Side-chain replacements in a nanobody against a Rho-binding antiterminator

The target was the Rho-binding antiterminator from Pseudoalteromonas: MTYLPIKCGDYDQLELYCMRANKVTITLDTQTLVGVAKTLENIKGEGEFLVLQEPTNKIIKIRLDKIKTISLA

The starting nanobody, numbered sequentially along its chain, was: QVQLQESGGGLVQAGGSLRLSCAASGRTESLFRMGWFRQAPGKEREFVAAIYLKSGFANYADSVKGRFTISRDNAKNTVYLQMNSLKPEDTAVYYCAARGFLSSSGEFDYWGQGTQVTVSS

Modelled complex:
Amino acid sequence: MTYLPIKCGDYDQLELYCMRANKVTITLDTQTLVGVAKTLENIKGEGEFLVLQEPTNKIIKIRLDKIKTISLA
Amino acid sequence: QVQLQESGGGLVQAGGSLRLSCAASGRTESLFRMGWFRQAPGKEREFVAAIYLKSGFANYADSVKGRFTISRDNAKNTVYLQMNSLKPEDTAVYYCAARGFLSSSGEFDYWGQGTQVTVSS
Repeated sequence: MTYLPIKCGDYDQLELYCMRANKVTITLDTQTLVGVAKTLENIKGEGEFLVLQEPTNKIIKIRLDKIKTISLA
Repeated sequence: QVQLQESGGGLVQAGGSLRLSCAASGRTESLFRMGWFRQAPGKEREFVAAIYLKSGFANYADSVKGRFTISRDNAKNTVYLQMNSLKPEDTAVYYCAARGFLSSSGEFDYWGQGTQVTVSS
């Protein structure tokens, strides 16, 4: 599988999801996650991440290049 | 109506550093993203770096990753471009740019007058 960078318009939508505290559905290669978009982070040496709060209040960080789809839940 | 004012440009030897500043004034509460573009003589203006003002999330052109860092100080309505390990290829006029939430094109709507950065070998 070829890694494809996130396009500029996709960053805008991700930032808006976080600003609006939207609950989102995210598909990865093998699983689907649901949670509230909290923020975007740059992590030096590791990449670009979406911070998601799951319904259990667990915080997870998802590397942006692993996201296949994201939409409002 | 947003006004952008750049500062910090100048002449520096290769390997050196400069820090650019861009202060925004006017109706800044509508701003969503700020950034830097540059234009060398005879070339098209190119993206350098941008930051989302709320999250602080930043993006960089490949040619500057690891050398340049964009940051913001929301209390001052100011963004900074820290430029390290400068190369002659970085010589250009650097433009501050900003856009608001209501931009329909996703393009930057507000532009500064530019500040010259010259890197001598």

All structures and outcomes described here came from computational prediction, and none from experiment.

The binder bearing S55G+F57Y was predicted to hold the target far less well than its parent, the best design so far and here the starting sequence. In the parent's CDR2 loop, Ser55 hydrogen-bonded to target Glu15 through both backbone and side chain, while Phe57 lay against target Tyr11, Leu40, Glu41, Asn42 and Glu48. Glycine removed a hydroxyl at one site and tyrosine added one at the other. The mutant could not be placed reliably on the target, and either replacement might have been responsible.

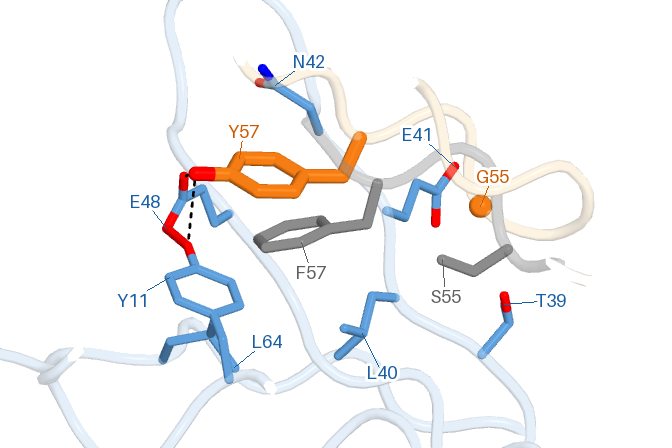
S55G+F57Y near target Tyr11, Leu40, Glu41, Asn42 and Glu48, with old side chains in gray, new ones in orange and target residues in blue. These views use one predicted model apiece and draw its polar contacts as dashes; the discussion ignores those that don't recur across predictions.

With R99Y, the binder appeared in the model to bind much less tightly. Arg99, in CDR3, had formed a salt bridge with Asp12 on a target helix. Tyrosine has no positive charge to offer a carboxylate, and the loss of this pairing may explain why no dependable complex emerged.

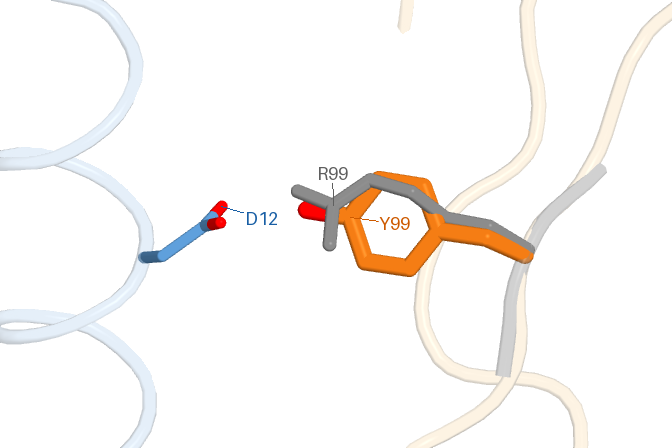
R99Y laid onto the parent's pose, beside target Asp12.

Between the parent and the F32Y mutant, the better predicted binder was the parent, by a wide margin. Phe32, in CDR1, rested on the helical face formed by target Asp12, Glu15, Leu16 and Met19. The mutant's position was uncertain, although it differed by only a hydroxyl group. Perhaps the ring fitted too closely to admit an extra atom, particularly a polar one that would need a hydrogen-bonding partner.

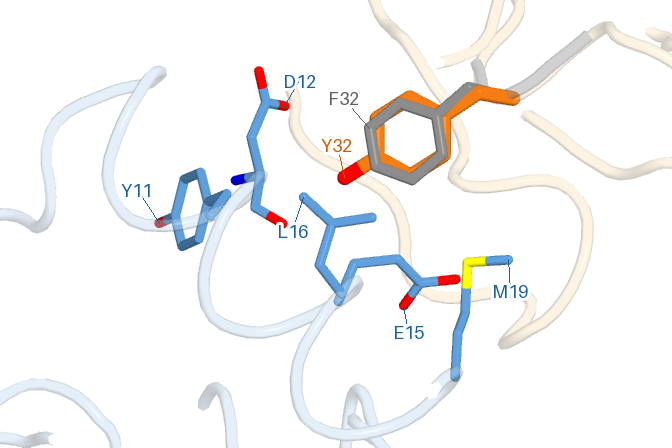
F32Y laid onto the parent's pose, with target Tyr11, Asp12, Glu15, Leu16 and Met19.

What Y52R produced was much weaker predicted binding. Tyr52, in CDR2, packed against target Tyr11, Asp12 and Glu15 and hydrogen-bonded to both the backbone and the side chain of Asp12. Arginine might seem a natural partner for these acidic residues, yet the mutant found no well-defined pose. A flexible, charged chain probably could not reproduce the fit of a rigid ring with a precisely placed hydroxyl.

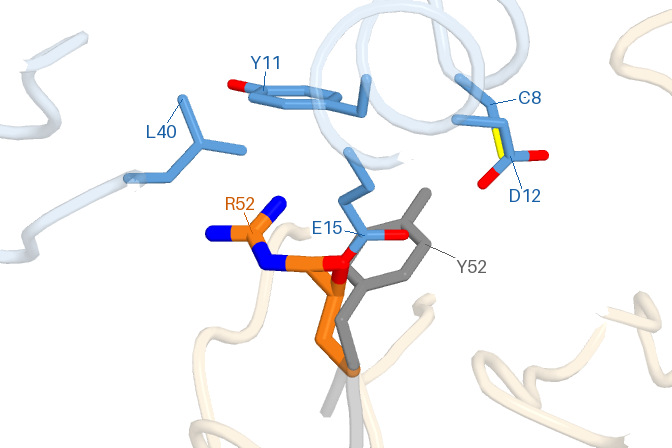
Y52R among target Cys8, Tyr11, Asp12, Glu15 and Leu40.

The binder carrying R33D was expected to adhere far more poorly than the parent. Arg33, in CDR1, only grazed target Cys8 and Asp12, so lost contacts hardly explained the absence of a credible complex. The replacement did, however, reverse a charge near Asp12, and repulsion between the carboxylates was a plausible cause.

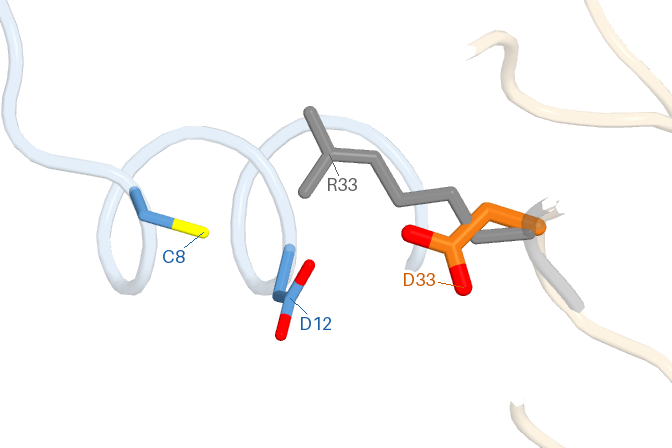
R33D laid onto the parent's pose, near target Cys8 and Asp12.

With S55I, the modelled binder held the target much less tightly, and its orientation was left unresolved. Isoleucine lacks the hydroxyl through which the binder's Ser55 bonded to target Glu15. It would also bring a branched hydrocarbon up against that carboxylate, so both lost polarity and added bulk may have counted.

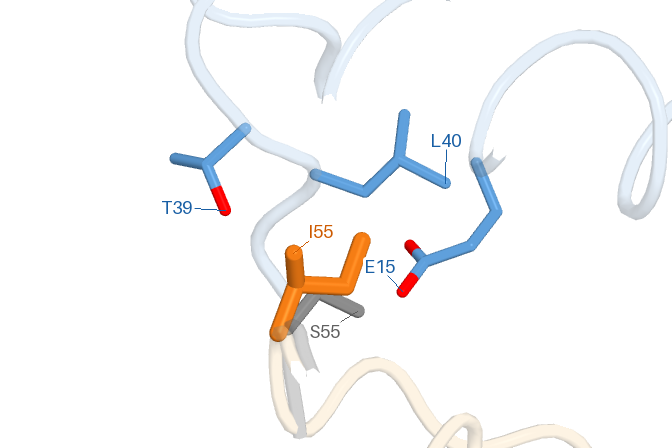
S55I laid onto the parent's pose, with target Glu15, Thr39 and Leu40.

Of the parent and the Y52F+F57L mutant, the computation strongly preferred the parent. Phenylalanine at binder position 52 kept the ring but lacked the hydroxyl for bonding to target Asp12. Leucine at 57 offered a smaller, nonaromatic surface to target Tyr11 and the strand from Leu40 to Asn42. No trustworthy pose was obtained. The missing hydroxyl was a reasonable suspect, but this pair could not separate the two effects.

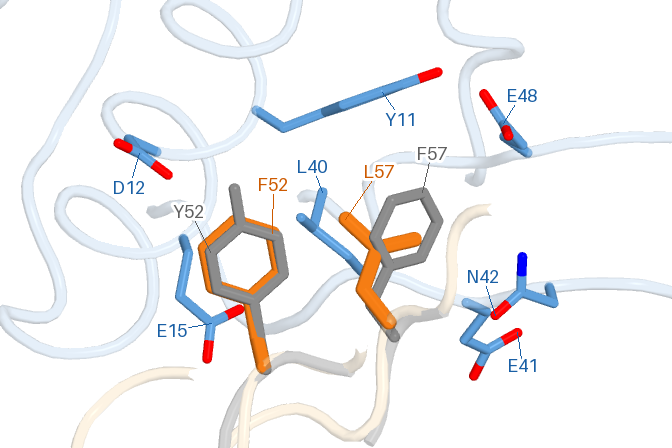
Y52F+F57L laid onto the parent's pose, with target Tyr11, Asp12, Glu15, Leu40, Asn42 and their neighbors.

The result of F101L was tighter predicted binding. In CDR3, Phe101 had packed against target Met19, whereas Leu101 settled against target Leu16, one helical turn away. Both contacts were hydrophobic, which suggested that the smaller aliphatic side chain simply fitted this patch better. The mutant became the new parent.

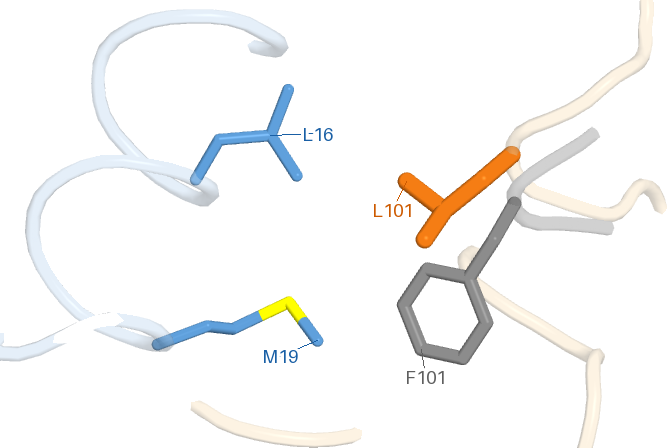
F101L beside target Leu16 and Met19.

The binder bearing S55T was computed to grip the target far less well than this parent. Threonine retains a hydroxyl and could in principle have preserved the hydrogen bonds from binder Ser55 to target Glu15, yet the mutant could not be positioned with any certainty. Its extra methyl group may have been awkward in this parent, but the contacts gave no clear explanation.

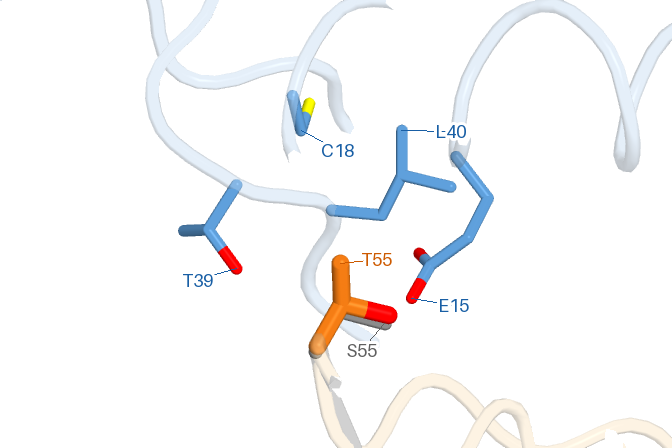
S55T laid onto the parent's pose, with target Glu15, Cys18, Thr39 and Leu40.

With R99T+L101W, predicted binding was much looser, and no reliable arrangement of the two proteins was found. Threonine at binder position 99 could not maintain the salt bridge to target Asp12, while tryptophan at 101 put a large ring where leucine had met target Leu16. The loss of charge echoed R99Y, although crowding by tryptophan could also have contributed.

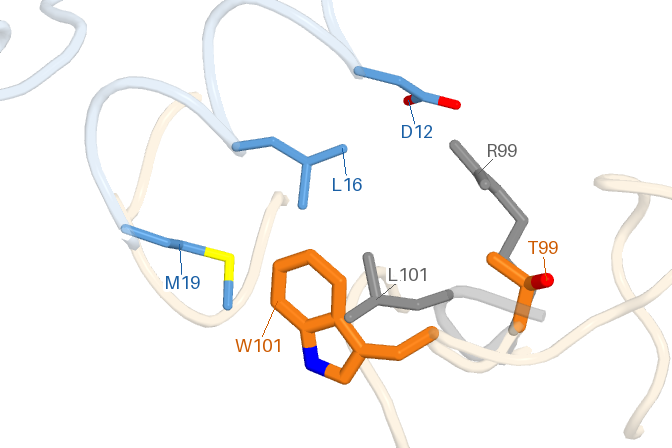
R99T+L101W laid onto the parent's pose, with target Asp12, Leu16 and Met19.

When the parent and the Y52I mutant were compared, the parent was by far the better predicted binder. Isoleucine could supply neither the flat surface that the binder's Tyr52 laid against target Tyr11, Asp12 and Glu15 nor its hydroxyl for Asp12. The mutant had no convincing pose. Together with the arginine and phenylalanine mutants, this suggested a site that needed both features of tyrosine.

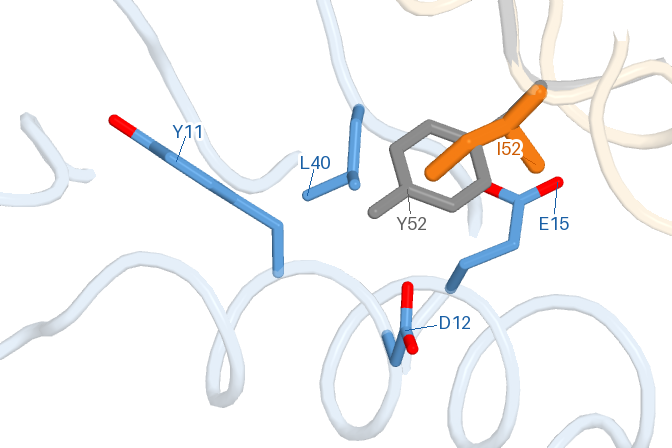
Y52I laid onto the parent's pose, with target Tyr11, Asp12, Glu15 and Leu40.

What S55R+L101W yielded was a large fall in predicted affinity, with the binder's placement in doubt. Arginine might have paired with target Glu15, but it is much longer than the serine that bonded there. Tryptophan again replaced the binder's leucine against target Leu16. Either could have been too bulky, and because tryptophan was never tested alone, its share remained unknown.

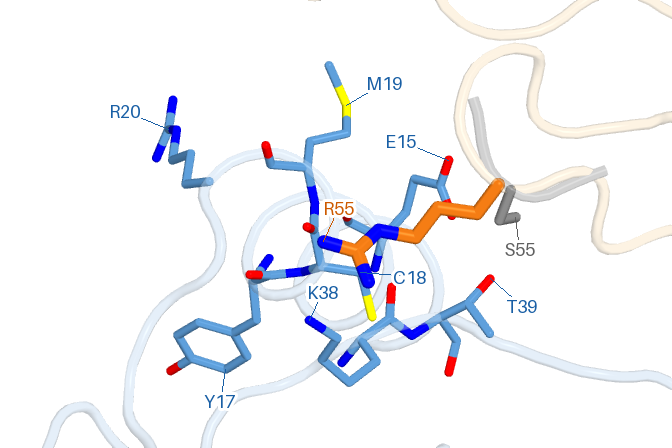
S55R laid onto the parent's pose, with target Glu15, Cys18, Met19, Lys38, Thr39 and nearby residues.

The binder carrying K54F was predicted to hold the target far better than the parent. Lys54, in CDR2, had packed only against target Met19. Phe54 covered both Cys18 and Met19, and its backbone formed a hydrogen bond to target Glu15. The neighboring Ser55 of the binder also gained contact with target Leu40. An aromatic ring probably suited these sulfur-containing, nonpolar side chains better than lysine did, and seemed to seat the loop more closely. This mutant was carried forward as the parent.

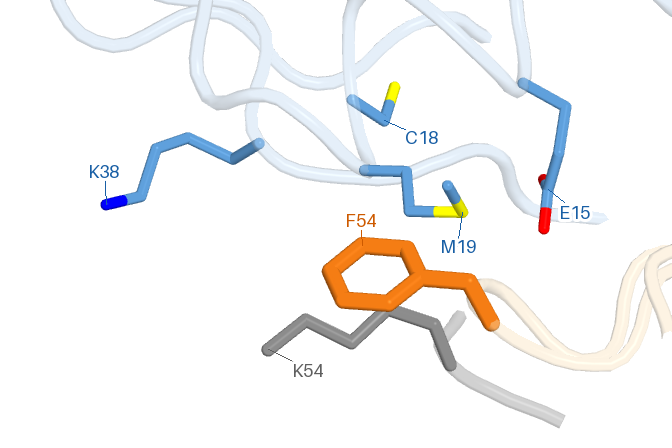
K54F with target Glu15, Cys18, Met19 and Lys38.

With S55T, now made in the Phe54 parent, the binder appeared in the model to bind about as tightly as before. Thr55 kept serine's hydrogen bonds to target Glu15 and its contact with Leu40, and added packing against target Glu15, Cys18 and Thr39. These additions brought no clear benefit, so serine was retained. The same replacement had been very damaging earlier, suggesting that Phe54 anchored the loop well enough to tolerate the methyl group.

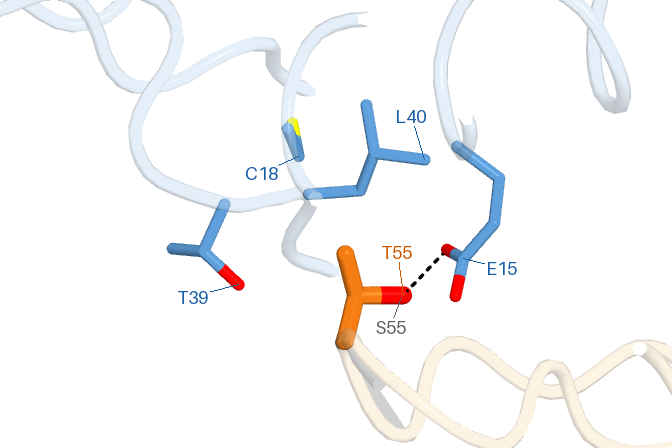
S55T with target Glu15, Cys18, Thr39 and Leu40.

Of the parent and the A58G+L101V mutant, neither was clearly the better predicted binder. At position 58 in CDR2, the hydrogen bond to target Asn42 came from the backbone, so glycine could make it as alanine had. The binder's Val101 still reached target Leu16, as leucine had. Preservation of these contacts probably accounted for the similar outcome, and the parent was kept.

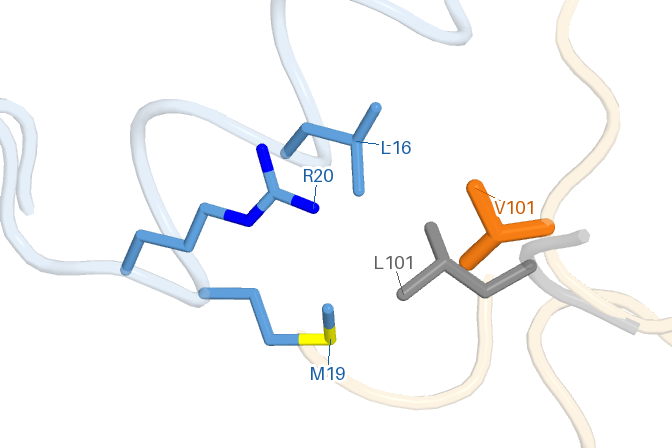
L101V beside target Leu16, Met19 and Arg20.

The effect of F57L+N59H was stronger predicted binding. In CDR2, Leu57 kept the contacts of Phe57 with target Tyr11, Leu40, Glu41, Asn42 and Glu48. Asn59 had only brushed target Tyr11 and Glu48 in the parent, whereas His59 packed against the former and hydrogen-bonded to the latter, as suits a polar ring. Elsewhere, the binder's Leu101 gained contact with target Met19, and its Ala58 lost the backbone bond to target Asn42. Histidine offered an attractive explanation, but the gain could be assigned only to the pair. Leucine's acceptance here also pointed toward Y52F as the likelier problem in Y52F+F57L. The mutant became the parent.

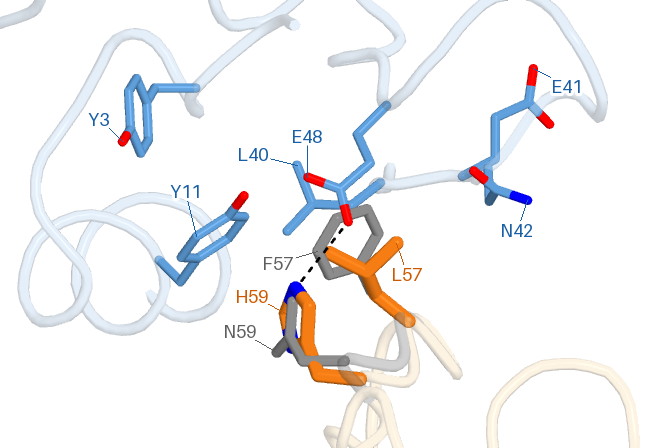
F57L+N59H with target Tyr3, Tyr11, Leu40, Glu41, Asn42 and Glu48.

The binder bearing S55F was expected to bind far more weakly than this parent, and the model gave it no settled position. Phenylalanine removed the hydroxyl that bonded to target Glu15 and introduced a large ring where serine had fitted against target Leu40. Even with the binder's Phe54 present, the site apparently needed a small, polar side chain.

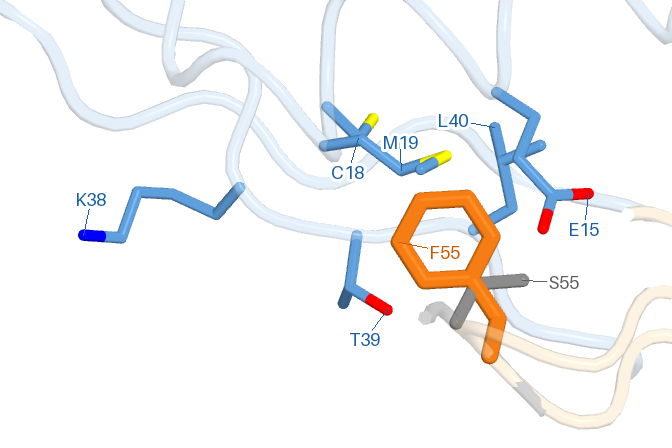
S55F with target Glu15, Cys18, Met19, Lys38, Thr39 and Leu40.

The best design overall therefore carried K54F+F57L+N59H+F101L. Its interface was modelled with confidence, and it was predicted to bind far better than the starting nanobody.

Its sequence was: QVQLQESGGGLVQAGGSLRLSCAASGRTESLFRMGWFRQAPGKEREFVAAIYLFSGLAHYADSVKGRFTISRDNAKNTVYLQMNSLKPEDTAVYYCAARGLLSSSGEFDYWGQGTQVTVSS

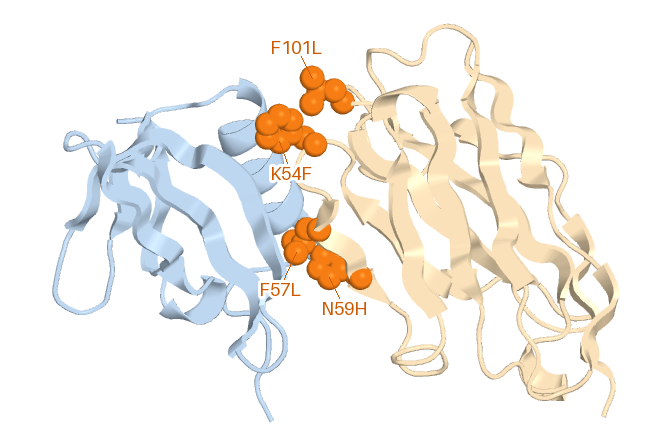
The final complex, with the target in pale blue, the binder in pale orange and side chains that differ from the start as orange spheres.

Taken together, the predictions favored a binder that met the acidic residues of the target helix with well-placed polar groups. Target Asp12 called for the positive charge of Arg99 and the hydroxyl-bearing ring of Tyr52. Target Glu15 called for a small hydroxyl side chain at binder position 55, with serine the safer choice and threonine tolerated only once Phe54 was present. Around these, the models preferred nonpolar packing: Phe32 against target Asp12, Glu15 and Leu16, Phe54 over target Cys18 and Met19, and a modest aliphatic residue such as Leu101 against target Leu16 and Met19. Beside the target's strands, they favored Leu57 together with His59, both touching target Tyr11 and the histidine bonding to target Glu48.

The predictions argued against replacing the binder's Tyr52 or Arg99, adding a hydroxyl to Phe32, placing a negative charge at position 33, or putting a bulky or hydroxyl-free residue at 55. Tryptophan at 101 was also suspect, although it appeared only alongside other replacements.